# An antibody Fv against a Bradyrhizobium DUF6894 protein

The target is a DUF6894 domain-containing protein from Bradyrhizobium, and the sequence used here may be just one domain of it. The site of interest is a surface of β-strands and neighbouring loops, with a mixture of hydrophobic and charged side chains.

Target sequence: MPLFSFKLINSHFVSDFGVHDLPSETDAQIEAIRLARSLRETRPELVGRRYSIFVSDDDGRGVCTIPLDVIL

Starting Fv: VH: QVQLVQSGAEVKKPGSSVKVSCKASGGTFRGRGIHWVRQAPGQGLEWIGRIDRVDGTTNYNQKFKGRATITADKSTSTAYMELSSLRSEDTAVYYCARLLLTYEGYTIYWGQGTLVTVSS VL: QIQLTQSPSSLSASVGDRVTITCSASSSIHAMYWYQQKPGKAPKAWIYYTDNLESGVPSRFSGSGSGTDYTLTISSLQPEDFATYYCQQIEVYPWTFGGGTKVEIK

Predicted complex (target, then binder):
Amino acid sequence: MPLFSFKLINSHFVSDFGVHDLPSETDAQIEAIRLARSLRETRPELVGRRYSIFVSDDDGRGVCTIPLDVIL
Amino acid sequence: QVQLVQSGAEVKKPGSSVKVSCKASGGTFRGRGIHWVRQAPGQGLEWIGRIDRVDGTTNYNQKFKGRATITADKSTSTAYMELSSLRSEDTAVYYCARLLLTYEGYTIYWGQGTLVTVSS
Amino acid sequence: QIQLTQSPSSLSASVGDRVTITCSASSSIHAMYWYQQKPGKAPKAWIYYTDNLESGVPSRFSGSGSGTDYTLTISSLQPEDFATYYCQQIEVYPWTFGGGTKVEIK
């Protein structure tokens, strides 16, 4: 099962959100959206600060970038 | 202790083809991508392409326009890069590379390099 | 594709100097990789994912940056640091490399 790297980022900050085994890029995008939604609810202090979840595959290629500030 | 071991140096004539091998050994390799990069004498580094060793999909640098063919053999943990219609400017050291994902990000493992000399 | 522009292309410095090499990407990326190459030798992986030193790399080296602007810094240049340094991105295919920065003794 492929590995994906999840990071929470903005222009000044990078935080590692782990490496996840997921079946596909589509599943990684879905998981990133779920994580963004979860962070908006559990960590409201992050909202409005231009954070995104950046996902890359096991070859370092960018998969998606999901802004927290977008209504999901 | 993952090692990428490449085939030996080759001398080729213009118009011929070369096939360089890259074998992974010495550990569990979870990354799917196997990449090829070259460096001509006195020049910078240039990506040729990659293969996903699991599903066989490839991506190529457009500069090589169908001259490069990258393949992989799962049973031997070996990848190959073939470059056809060789010219003197294809003289270079050819490297394979693979990635390892860690908490700090991606590290890149490189093979020892294979010198390919194209001369009449 | 993402073009990487290294600056300067070469520099002369004395032992003990602080040296800064920059690498600018044509569009935003999330990490930069750095290599050291000495004449007649293969490039060596030096810094991975922007700021992580490869095993055996002296602590006088550091990396930083985000978005389009990344740097490699040598806090106090030593004789063994005279080499050519390359930056690289892996996020977007094709992989691209900077043109290199040659660090020479003054």
């Amino acid at each position: 099962m492929p590995l994906f790297s999840f990071k929470l980022i903005n222009s000044h900050f990078v935080s590692d959100f782990g490496v996840h085994d997921l079946p596909s890029e589509t599943d990684a995008q879905i998981e990133a959206i779920r994580l963004a939604r979860s962070l908006r609810e559990t960590r409201p202090e992050l909202v409005g600060r231009r954070y995104s979840i950046f996902v890359s595959d096991d070859d370092g290629r960018g998969v998606c970038t999901i802004p927290l500030d977008v209504i999901l | 202790q993952v090692q990428l071991v490449q085939s030996g140096a080759e001398v080729k004539k213009p118009g011929s083809s070369v096939k360089v091998s890259c074998k992974a050994s010495g550990g569990t390799f979870r990354g799917r991508g196997i990449h090829w990069v070259r460096q001509a004498p006195g020049q910078g580094l240039e990506w040729i392409g990659r293969i996903d060793r699991v599903d066989g999909t490839t991506n190529y640098n457009q500069k090589f326009k169908g001259r490069a063919t990258i393949t992989a053999d799962k049973s031997t943990s070996t990848a190959y890069m073939e470059l056809s219609s060789l010219r003197s400017e294809d003289t270079a050291v050819y490297y394979c590379a693979r990635l390892l994902l860690t908490y700090e990000g991606y590290t890149i493992y490189w093979g020892q390099g294979t010198l390919v000399t194209v001369s009449s | 594709q993402i073009q990487l522009t290294q600056s300067p292309s070469s520099l002369s410095a004395s032992v003990g100097d602080r040296v800064t090499i920059t690498c600018s990407a044509s569009s935003s990326i999330h990490a930069m990789y750095w290599y050291q190459q000495k004449p007649g030798k293969a490039p060596k992986a030096w810094i991975y994912y922007t700021d992580n030193l490869e095993s055996g790399v002296p602590s006088r080296f550091s990396g930083s940056g985000s978005g389009t602007d990344y740097t490699l810094t040598i806090s106090s240049l030593q004789p063994e640091d005279f080499a050519t340094y390359y930056c690289q991105q892996i996020e977007v295919y094709p992989w691209t490399f900077g043109g290199g920065t040659k660090v020479e003794i003054k």

HC and LC mark the binder's heavy and light chains, and numbering runs sequentially along each chain, without an antibody numbering scheme. All structures and changes in binding described here are computed predictions, and none has been measured. Each variant is made from the running best and compared with it, beginning with the starting Fv.

## CDR-H1 and the light-chain loops

The first variant, HC R32H, is predicted to be damaging. It exchanges a long, positively charged side chain in CDR-H1 for a shorter, mostly neutral ring. Neither the starting Fv nor this variant can be placed reliably on the target, so there are no trustworthy contacts to explain the difference.

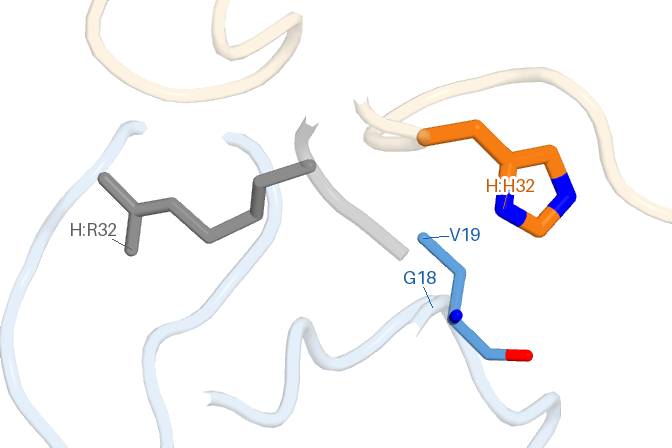
HC R32H near target G18 and V19, with the old binder laid onto the new pose, the old side chain in gray, the new one in orange and target residues in blue. Each close-up shows one of several predicted models, with close polar atoms joined by dashes; the text counts only contacts that most of the models share.

Combining HC R32P with LC Y93I is also predicted to be damaging. Proline restricts the CDR-H1 backbone, while isoleucine removes an aromatic ring and a hydroxyl from CDR-L3. The binding geometry remains uncertain, and either substitution could be responsible.

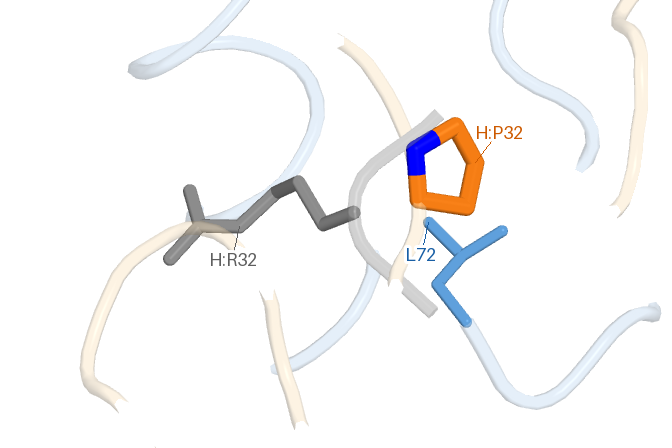
HC R32P and target L72, with the old binder superposed on the new pose.

For LC H30I with LC I90Q, the predicted effect is again damaging. A CDR-L1 position becomes more hydrophobic and a CDR-L3 position more polar, but without a settled pose we cannot say what either one faces.

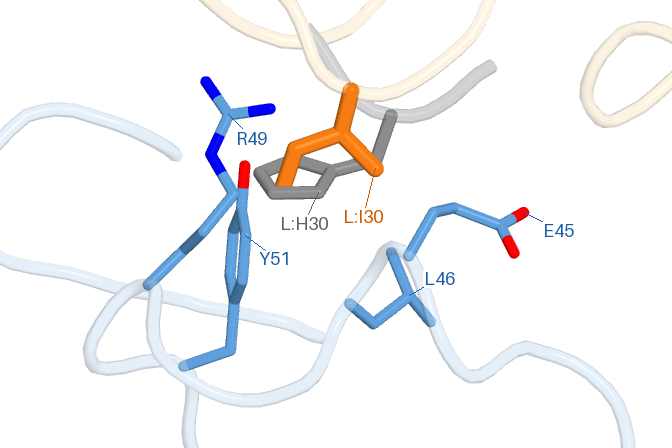
LC H30I with target E45, L46, R49 and Y51, the old binder overlaid on the new pose.

## Across the heavy- and light-chain CDRs

HC R50Q together with HC Y106F is predicted to be damaging. CDR-H2 loses a positive charge and CDR-H3 loses a hydroxyl while keeping its ring. No dependable complex emerges, and the result applies only to the pair.

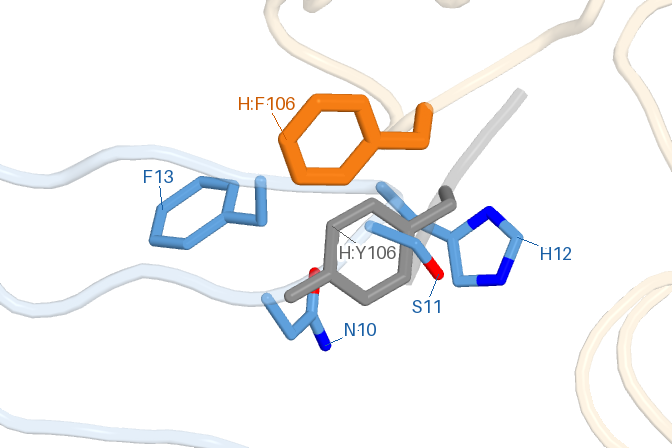
HC Y106F beside target N10, S11, H12 and F13, with the old binder laid onto the new pose.

The variant carrying HC H35W and HC R50Y comes out as damaging in the prediction. It puts bulky aromatics into both CDR-H1 and CDR-H2. Such residues are common in antibody binding sites, but adding them here leaves the orientation on the target unresolved.

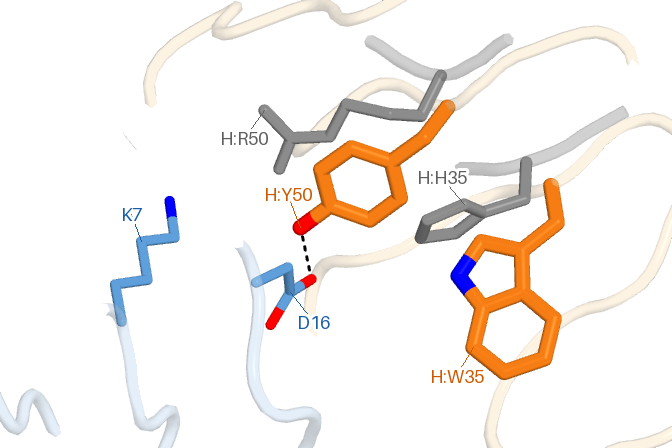
HC R50Y and HC H35W with target K7 and D16, the old binder superposed on the new pose.

Pairing HC R32Q with LC Y49E is predicted to be damaging too. Both make the Fv more negative, and the second takes an aromatic out of CDR-L2, though the pose is too uncertain to connect either change to a contact. Histidine, proline and glutamine at HC 32 have now all appeared in poorer variants, with only histidine tested alone.

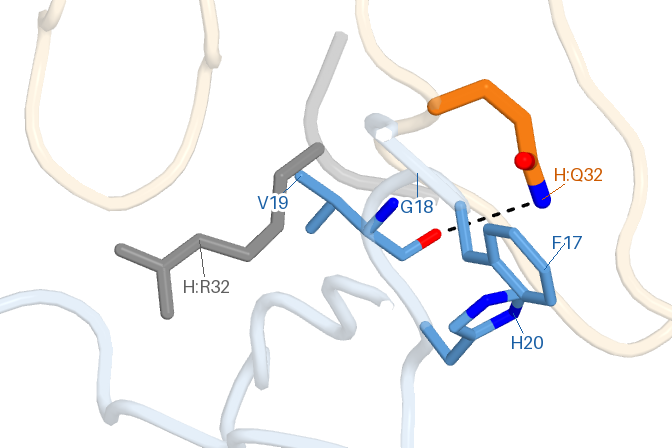
HC R32Q near target F17, G18, V19 and H20, with the old binder overlaid on the new pose.

With LC H30Y and LC E91Q, the prediction is likewise damaging. The ring in CDR-L1 grows and an acid in CDR-L3 becomes a neutral amide. Once more there is no reliable interface to interpret, and the starting Fv remains the running best.

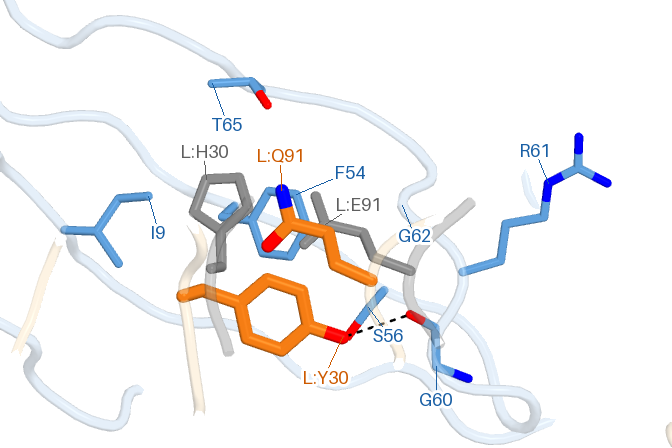
LC H30Y and LC E91Q with target I9, F54, S56, G60, R61, G62 and T65.

HC Y106F combined with LC A31F is predicted to be strongly advantageous, and this variant becomes the running best. The Fv, previously without a clear placement, now adopts a well-defined pose. LC F31 lies against target K7, I9, V14 and F54 on the strands, while HC F106 rests on target G60 in a loop.

The chemistry is plausible at both positions. A phenyl ring can cover hydrophobic side chains and the aliphatic part of a lysine far more fully than alanine can, and a glycine leaves its backbone open to a flat ring. It is tempting to credit LC A31F, since HC Y106F has already appeared in a poorer variant. That variant also carried HC R50Q, however, so neither phenylalanine's contribution is isolated.

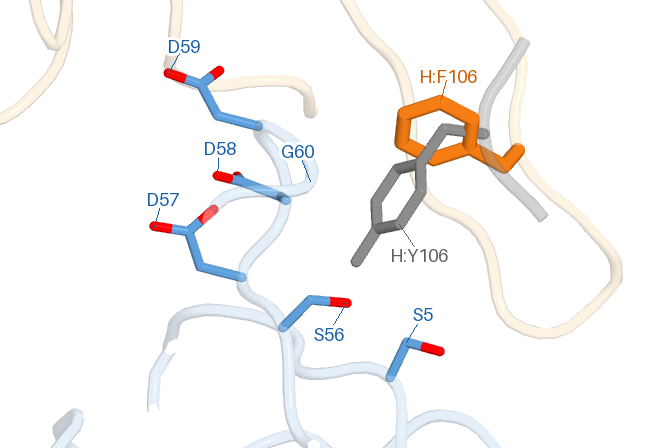
HC Y106F with target S5, S56, D57, D58, D59 and G60.

## Around the target's acidic loop

On this background, HC R50H with HC F106N is predicted to be severely damaging. In the running best, HC R50 forms a salt bridge with target D59 and HC F106 covers target G60. After the substitutions, the complex can no longer be modelled with confidence. Histidine probably lacks the reach and charge for that bridge, and asparagine offers little nonpolar surface, but the two costs cannot be separated.

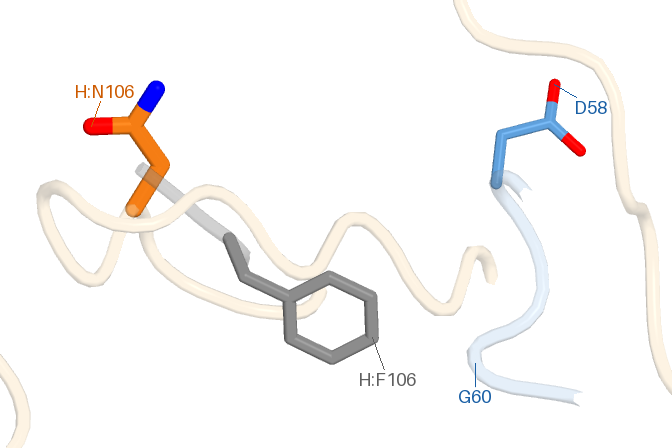
HC F106N near target D58 and G60, with the variant laid onto the earlier design's pose.

The single substitution HC G33Q is predicted to be highly damaging. This CDR-H1 glycine only grazes target D59, yet with glutamine in its place the Fv loses its defined pose. There may be no room for a long side chain so close to the aspartate, or the CDR may need glycine's backbone freedom. A residue can matter even when it makes very little contact.

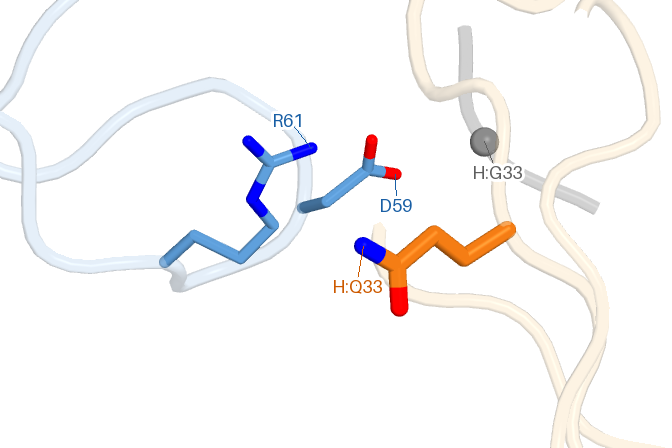
HC G33Q beside target D59 and R61.

Together, LC E54Q and LC I90V are predicted to be advantageous, and both pass into the running best. LC 54, in CDR-L2, makes no persistent contact with the target as either glutamate or glutamine. LC 90 sits against target G60 both before and after. Valine may fit the loop more comfortably, or removing a negative charge may ease the approach to an acidic site, but the contacts do not settle it.

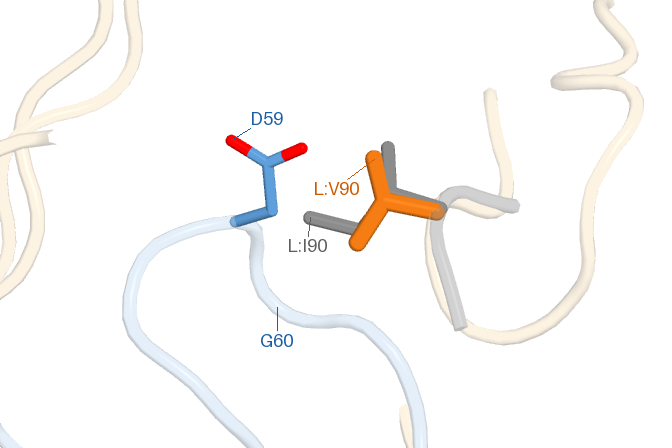
LC I90V next to target D59 and G60.

In CDR-H3, HC L99P is predicted to be advantageous and is carried forward. Proline lies against target D59, as leucine does before it. Elsewhere, HC R30 gives up a hydrogen bond to the backbone of target M1, packing against target L3 and a salt bridge with target D21, so those interactions appear dispensable here. Proline may hold CDR-H3 in a suitable conformation, although the contacts themselves do not account for the gain.

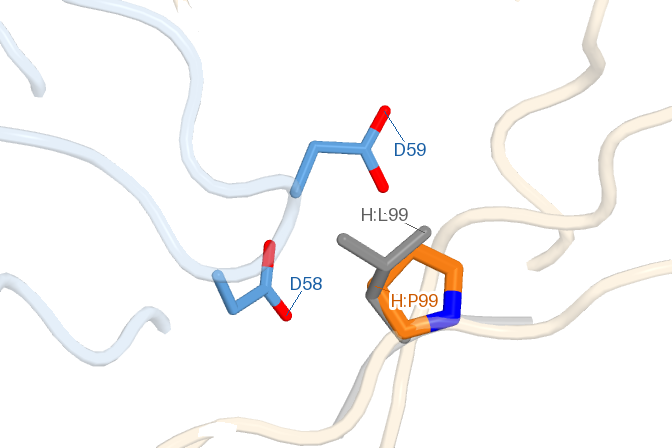
HC L99P with target D58 and D59.

## Aromatic residues facing the strands and loop

Enlarging the CDR-L1 ring with LC F31W is predicted to be very damaging. Phenylalanine nestles among target K7, I9, V14 and F54, whereas the tryptophan variant has no reliable placement. Since this is the only substitution and both residues are aromatic, the likely reading is that the patch is selective for size and shape and cannot easily accommodate an indole.

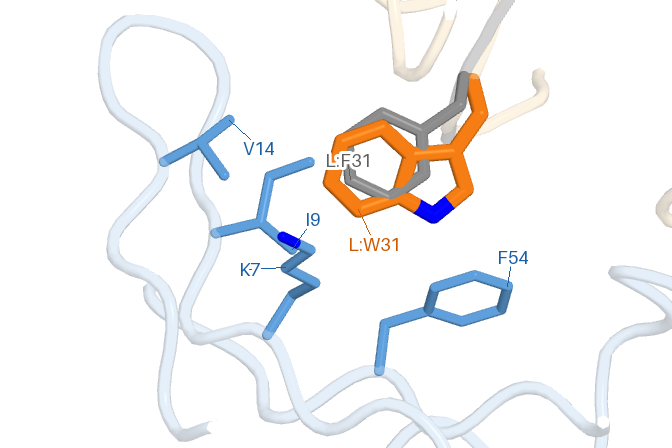
LC F31W among target K7, I9, V14 and F54, with the variant superposed on the earlier design's pose.

HC Y103L with HC F106S has a strongly damaging predicted effect. HC Y103 packs against target V19, which leucine only brushes. HC F106 by now covers both target D59 and G60, while serine keeps no lasting contact. The pose also shifts, and HC L101 loses its packing against target F4. The rings may help seat CDR-H3 as a whole, though their separate shares are unknown.

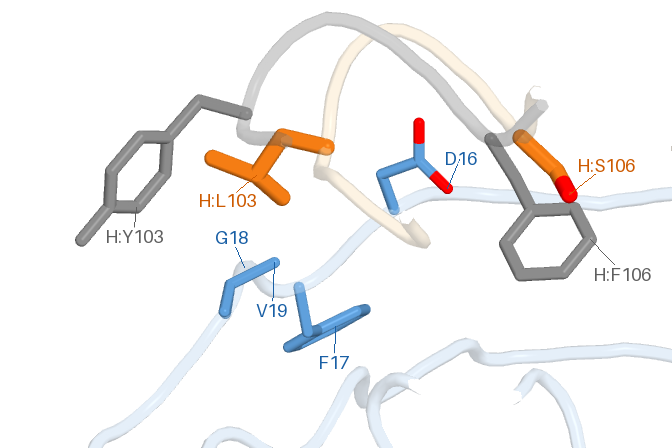
HC Y103L and HC F106S with target D16, F17, G18 and V19, the old binder laid onto the new pose.

On its own, LC Y93T is predicted to be severely damaging. The CDR-L3 tyrosine hydrogen-bonds to target D59 and leans on target R61, and with threonine the pose becomes uncertain. Threonine retains a hydroxyl, but presumably holds it too near the backbone to reach the aspartate, and it has no ring to lay against the arginine.

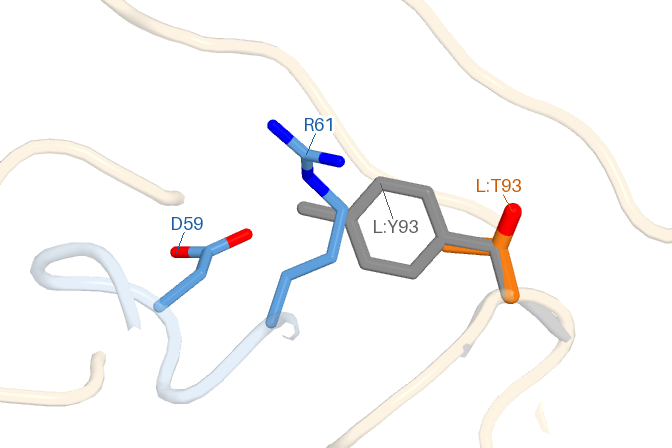
LC Y93T near target D59 and R61, with the variant overlaid on the earlier design's pose.

## The interface as a whole

The best design of the series carries HC L99P, HC Y106F, LC A31F, LC E54Q and LC I90V. It is predicted to bind far better than the starting Fv, and its interface is modelled with confidence.

Best design: VH: QVQLVQSGAEVKKPGSSVKVSCKASGGTFRGRGIHWVRQAPGQGLEWIGRIDRVDGTTNYNQKFKGRATITADKSTSTAYMELSSLRSEDTAVYYCARPLLTYEGFTIYWGQGTLVTVSS VL: QIQLTQSPSSLSASVGDRVTITCSASSSIHFMYWYQQKPGKAPKAWIYYTDNLQSGVPSRFSGSGSGTDYTLTISSLQPEDFATYYCQQVEVYPWTFGGGTKVEIK

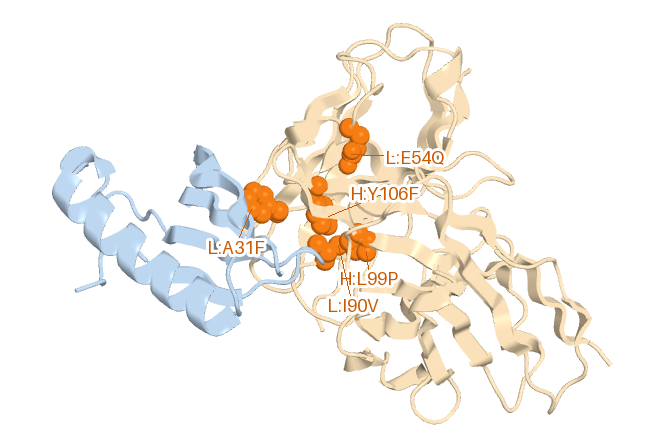
The whole complex, with the target in pale blue, the binder in pale orange and the side chains that differ from the start as orange spheres.

The predictions favor a binder that engages both the acidic loop and the neighbouring strands. At the loop, target D59 is the focus, taking a salt bridge from HC R50 and hydrogen bonds from HC H35 and LC Y93. This suggests keeping a long cation and polar groups with enough reach. Around them, the favored design has proline at HC 99, phenylalanine at HC 106, a compact aliphatic residue at LC 90 and glycine at HC 33, with HC R32 lying against target D58.

On the strands, the predictions favor hydrophobic side chains of matching size: phenylalanine at LC 31 for the patch around target I9, V14 and F54, and HC L101 and HC Y103 over target V19. LC H30 and LC Y49 add packing around the phenylalanine's patch. LC E91 makes a backbone hydrogen bond with target G62, and framework LC S66 bonds to the backbone of target S11, although none of these supporting contacts is tested alone.

The clearest things to avoid, according to the predictions, are extra bulk at LC 31 or HC 33 and a short side chain at LC 93. The paired substitutions also argue, less directly, against giving up the charge at HC 50 or the aromatic rings of CDR-H3.